Side-chain substitutions in a minibinder against a DUF4258 protein

The surface this binder covers is made of a few strands and their neighbouring loops, where tyrosines and other nonpolar side chains lie among several lysines. It belongs to a DUF4258 domain-containing protein from Cyanobacteriota, and the binder is a helical protein of 94 residues. All structures and binding outcomes here come from computation, and none has been measured.

Target sequence: MTLDKHQIDGIGKITSKTLPTHKFEEIMQMAGYRRISSQPAEGDRIKVDWYHYKWPKVEAIYTPDQKVAITAYHPEKKGLAGY

Starting binder: MKASPLKRFIRDLIRVFREIARRNPRLRRELGKARRYARRKLRKADNMSDEEFDDFMNFEWDIKQYLKRELPPEDQHFVRELERLAERFLRELA

At the start, the binder's helix 3 reaches from target I36 and Y51, on the strands, to target K77 through L80 and Y83. Helix 4 covers target R34, I36 and Y51 through Y53, while helix 2 meets target Y83. Each candidate is built on the best design so far, the current lead, and compared with it.

1. If we introduce D55A, E87T and L90A, should we expect the binder to improve? No, expect a steep decline. In the starting design, D55 on helix 3 forms a salt bridge with target K78. On helix 4, E87 lies against target Y53, and L90 against target R34, Y51, H52 and Y53. The smaller replacements probably give up much of this, but the candidate cannot be placed reliably on the target, and no one substitution can be blamed.

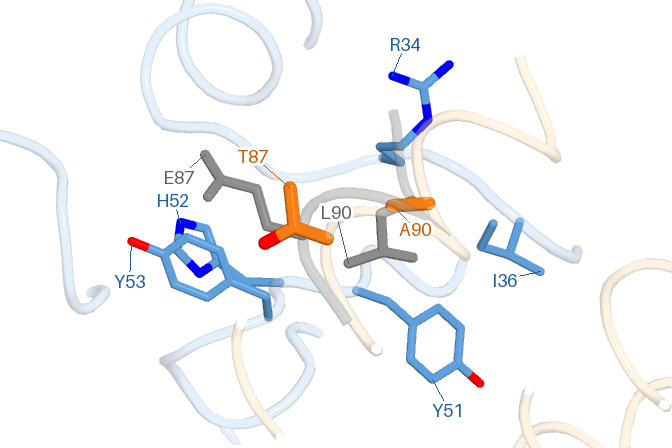
L90A and E87T beside target R34, I36, Y51, H52 and Y53, with old side chains gray, new ones orange and target residues blue. Only one of the repeated predictions is pictured each time, with dashes for its possible hydrogen bonds; some don't hold up in repeat predictions, and the text doesn't count them.

2. Briefly: A94D and binding? No appreciable effect is predicted. The alanine at the binder's tail only grazes target R34, whereas aspartate rests against it and forms a salt bridge. A charge pair at a chain end may gain little over contact with water. The starting design remains the current lead.

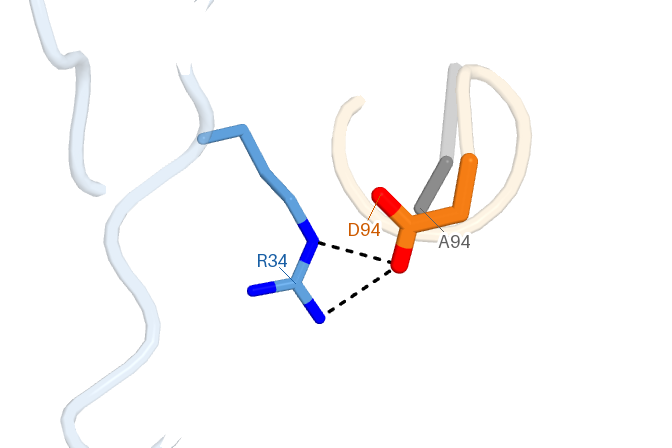
A94D beside target R34.

3. How would you characterise the impact of F53N, N58T and D62P on the bound state? The modelled bound state is destabilised. All three lie in helix 3. F53 covers target I36 and Y51, where asparagine finds no lasting contact, and position 58 stays marginal. Proline at 62 only brushes target G79 and L80, against which aspartate sits. Lost aromatic packing and a proline-strained helix are both plausible causes.

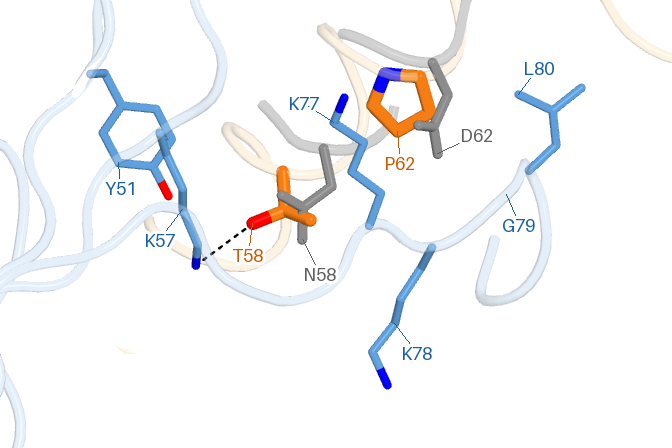
D62P and N58T with target Y51, K57 and K77 through L80.

4. Can you tell me whether binding gets worse or better with R91K? Most likely neither, according to the prediction. Arginine and lysine at this helix 4 position both merely skim target R34, so the charge is preserved and little contact is at stake.

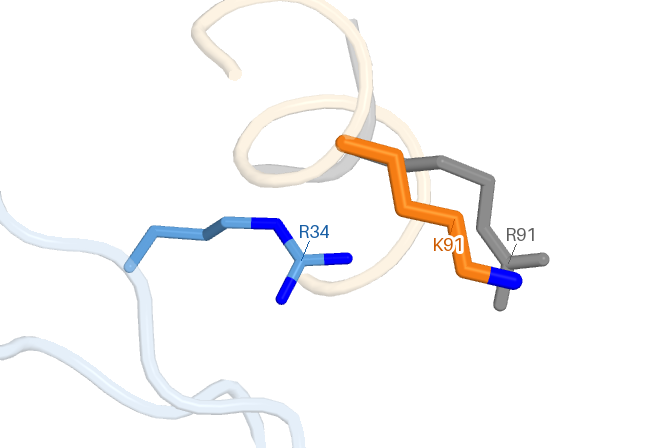
R91K beside target R34.

5. If we introduce F59W, D62I and A86W, should we expect an improvement? No, expect a decline. On helix 3, W59 stays against target Y83 and adds a backbone hydrogen bond, while I62 keeps contact with target G79 and L80. On helix 4, W86 extends beyond target Y53 to Y51 and H52, hydrogen bonding to the H52 backbone. Yet binder D50 leaves target S37, and binder L90 leaves target Y53. The added bulk may shift how the binder sits.

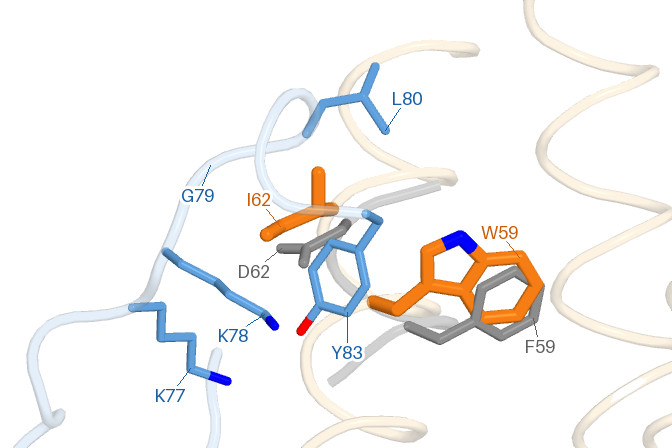
D62I and F59W with target K77 through L80 and Y83.

6. Briefly: A86Y alone, and binding? It severely impairs predicted binding. Alanine fits against target Y53, and with tyrosine no dependable bound arrangement emerges. Crowding is a reasonable guess, though size cannot be the whole explanation, since the previous candidate carries tryptophan here, alongside other substitutions, and suffers less.

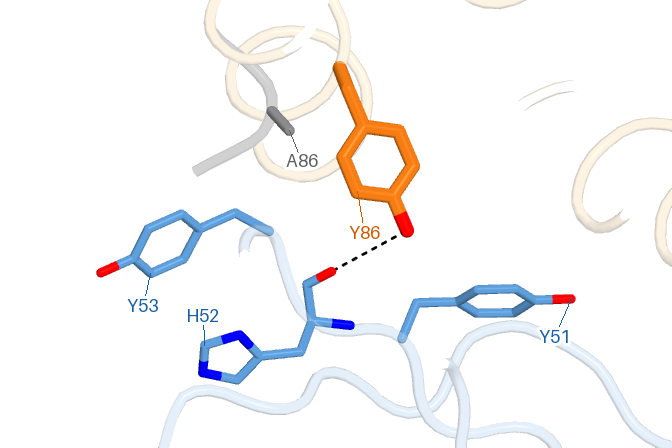
A86Y beside target Y51, H52 and Y53.

7. How would you characterise the impact of D55Q and L90W on the bound state? It is predicted to be destabilised. Q55 gives up the salt bridge with target K78 and only grazes target Y83. W90 keeps target R34, Y51 and Y53 but trades H52 for I36. Binder N58, F59 and D62 gain hydrogen bonds to target Y83, apparently too little to offset the lost charge pair, the bulkier ring, or both.

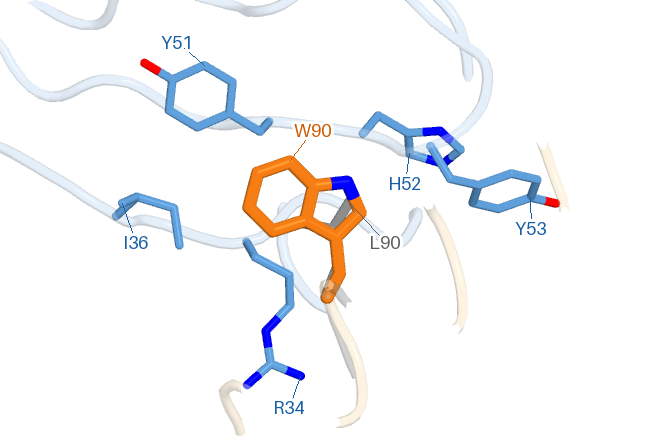
L90W among target R34, I36, Y51, H52 and Y53.

8. Can you tell me, please, whether binding gets worse or better with D50H? Far better, by the prediction. Aspartate, early in helix 3, lies against target S37, whereas histidine meets target Q39 and hydrogen bonds to it. Binder D54 is no longer close to the like-charged target D49 and settles against target K57. Binder D62 gains a salt bridge with target K77, and binder L90 exchanges target Y53 for I36. Less negative charge near target D49 may matter alongside the new bond. This candidate becomes the current lead.

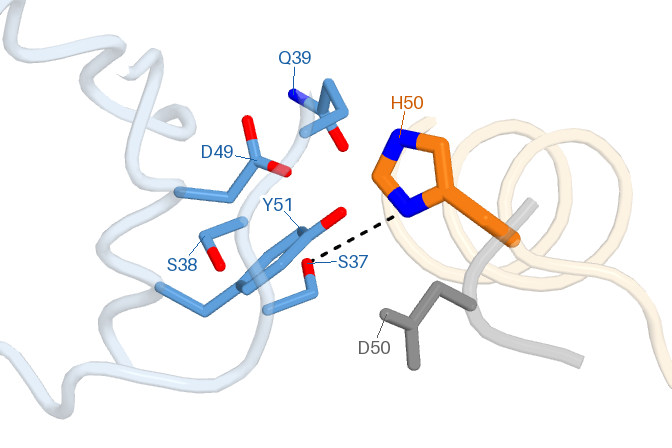
D50H with target S37, S38, Q39, D49 and Y51.

9. If we introduce F59M, should we expect the binder to improve? No, expect no meaningful change. Methionine lies against target Y83 as phenylalanine does, and binder I63 now reaches that tyrosine too. A flexible nonpolar chain seems to serve as well as a ring here. The current lead keeps F59.

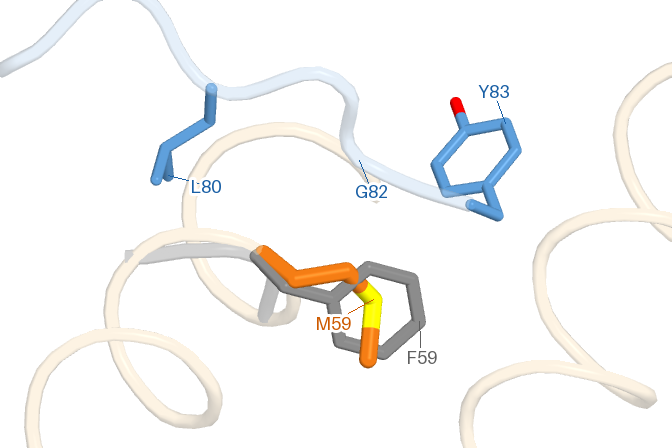
F59M beside target L80, G82 and Y83.

10. Briefly: M57A and binding? It greatly impairs binding in the model. M57, in the middle of helix 3, rests on target Y51, and alanine still touches that ring. However, binder D54 loses its packing against target K57, and binder L90 slips from target I36 back to Y53, while binder H50 picks up target S37 and D49. This suggests that the interface rearranges around the shorter side chain.

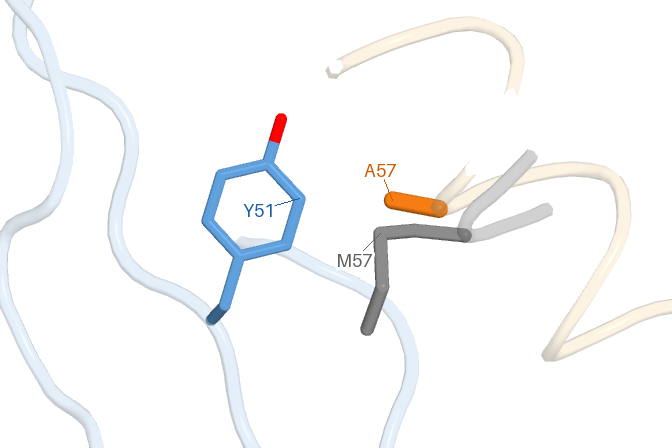
M57A beside target Y51.

11. How would you characterise the impact of M57V on the bound state? The computed bound state is strongly destabilised. Valine also touches target Y51, yet binder D54 and L90 lose the same contacts as with alanine. Nonpolar character alone appears insufficient, and methionine's reach is probably what both replacements lack. M57 stays.

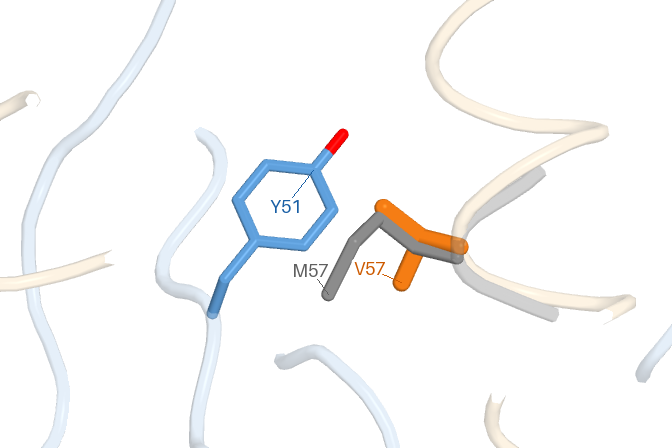
M57V beside target Y51.

12. Can you tell me whether binding gets worse or better with N58E and W61F? Better, most likely, on the model's evidence. Both sit in helix 3. N58 hardly reaches target K77, but glutamate lies along it and hydrogen bonds to the backbone of target K78 and G79. F61 keeps target W55 and P56, lets go of K77, and rests against K54 in place of tryptophan's hydrogen bond to that residue's backbone. Binder D54 also gains a salt bridge with target K78. Either substitution could be responsible, and both pass into the current lead.

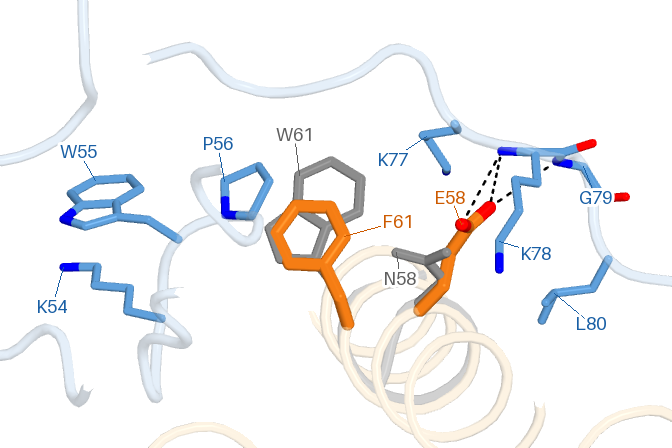
W61F and N58E with target K54, W55, P56 and K77 through L80.

13. If we introduce E58N, F59M and D62L, should we expect the binder to improve? Yes, improvement is expected. L62 gives up a salt bridge with target K77 to cover target G79, L80 and Y83. The restored N58 holds target K77 and the K78 backbone, exchanging a hydrogen bond to G79 for one to Y83. Binder M59 and D55 also gain hydrogen bonds to target Y83, although binder K33 loses touch with it, and binder D54 switches its salt bridge from target K78 to K77. The gain plausibly comes from enclosing target Y83, and the three substitutions are carried forward together.

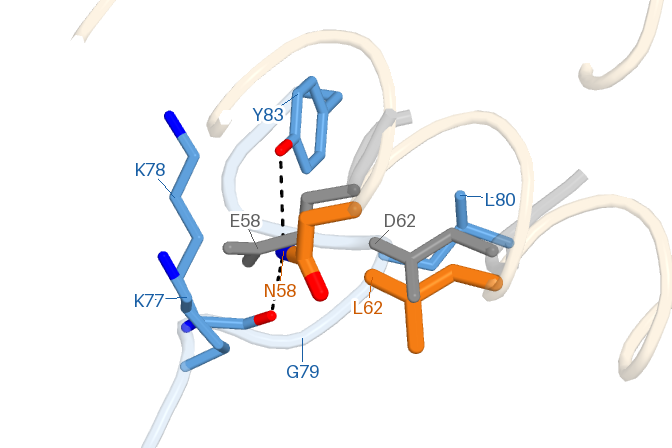
E58N and D62L with target K77 through L80 and Y83.

14. Briefly: N58D with F78Y, and binding? The pair is predicted to impair it. D58 forms a salt bridge with target K77 but loses asparagine's hydrogen bonds to target K78 and Y83. Binder D54 loses its own bridge to that same K77, so the two aspartates may be competing. Position 78, on helix 4, has no persistent target contact with either ring, though an effect within the binder remains possible.

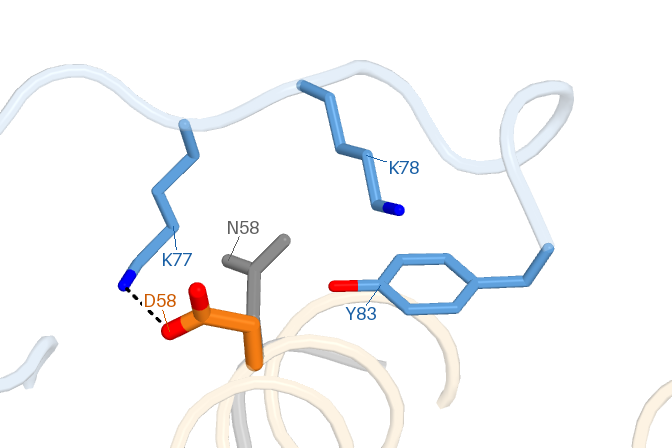
N58D beside target K77, K78 and Y83.

15. How would you characterise the impact of N58S on the bound state? It is destabilised in the model. Serine only brushes target K77 and Y83, asparagine's hydrogen bonds disappear, and binder D54 again loses its salt bridge with target K77. Serine is polar but probably too short to span these partners, and N58 stays.

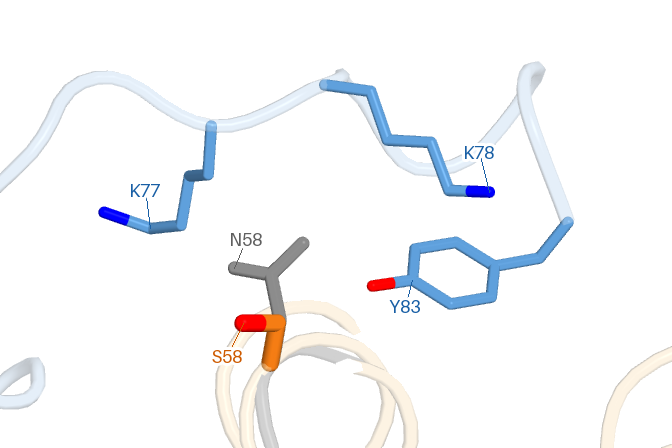
N58S beside target K77, K78 and Y83.

16. Can you tell me, please, whether binding gets worse or better with D55G, L90Y and R91Q? Far worse, the prediction says. G55 loses the salt bridge with target K78 and every contact with target Y83, and binder D54 and N58 lose contacts with target K77. Y90 meets the same target residues as leucine, while position 91 still just skims target R34. The contacts point toward glycine, which also tends to loosen helices, but this candidate does not isolate it.

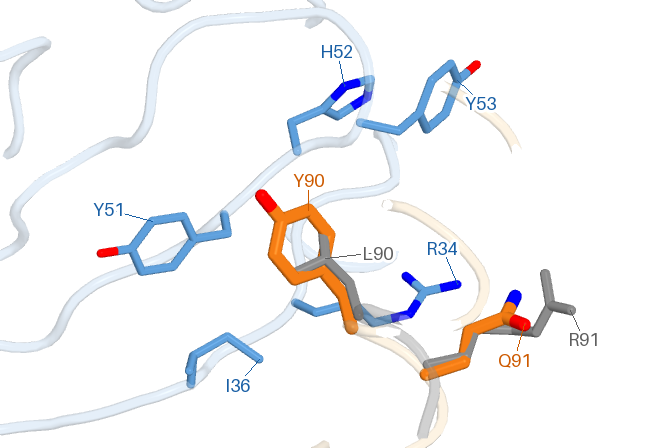
L90Y and R91Q with target R34, I36, Y51, H52 and Y53.

17. If we introduce I14M, should we expect the binder to improve? No, expect no meaningful change. Neither side chain at this helix 1 position keeps contact with the target, and the binder presumably accommodates one nonpolar residue in place of another. The substitution is not kept.

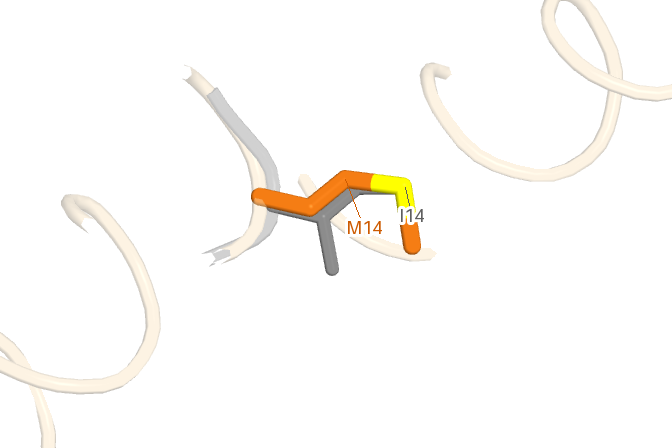
I14M, with no target residue near enough to be drawn.

The best design overall is candidate 13, which differs from the start by D50H, F59M, W61F and D62L. It is predicted to bind far better than the starting design, and its interface is modelled with confidence.

Final binder: MKASPLKRFIRDLIRVFREIARRNPRLRRELGKARRYARRKLRKADNMSHEEFDDFMNMEFLIKQYLKRELPPEDQHFVRELERLAERFLRELA

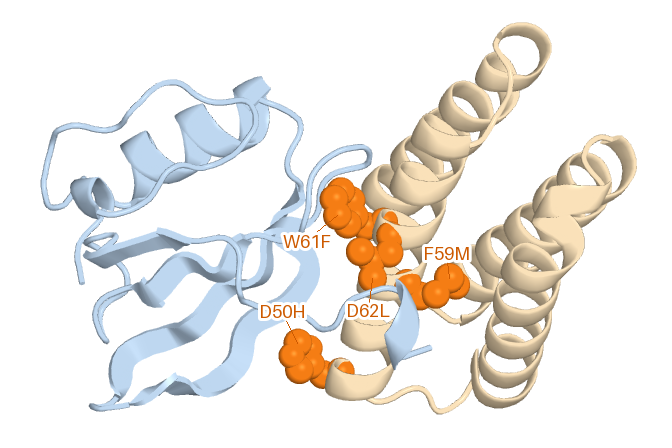
The whole final complex, with the target pale blue, the binder pale orange and side chains that differ from the start as orange spheres.

So what does this target want from a binder? Over the strands, the predictions favour histidine at binder position 50, hydrogen bonded to target Q39, and a long nonpolar methionine at 57, against target Y51. Single substitutions support both choices. Binder F53 and L90 complete the cover over target I36 and Y51, though they are varied only in combinations, and a small alanine at 86 suits target Y53.

Along the lysine-rich loops, the predictions favour aspartates at binder positions 54 and 55, paired with target K57, K77 and K78, and a side chain at 58 that can hydrogen bond to the target backbone, as asparagine and glutamate do. Nonpolar residues do much of the rest: binder F61 against target W55 and P56, binder L62 against target L80 and Y83, and methionine or phenylalanine at 59 against target Y83.

The predictions argue against aspartate at binder position 50, short side chains at 57, serine at 58 and tyrosine at 86. Less directly, they discourage removing the acid at 55, putting large rings at 90, or placing proline or glycine in helix 3. Little is expected from an extra salt bridge at the binder's tail or from conservative substitutions outside the main interface.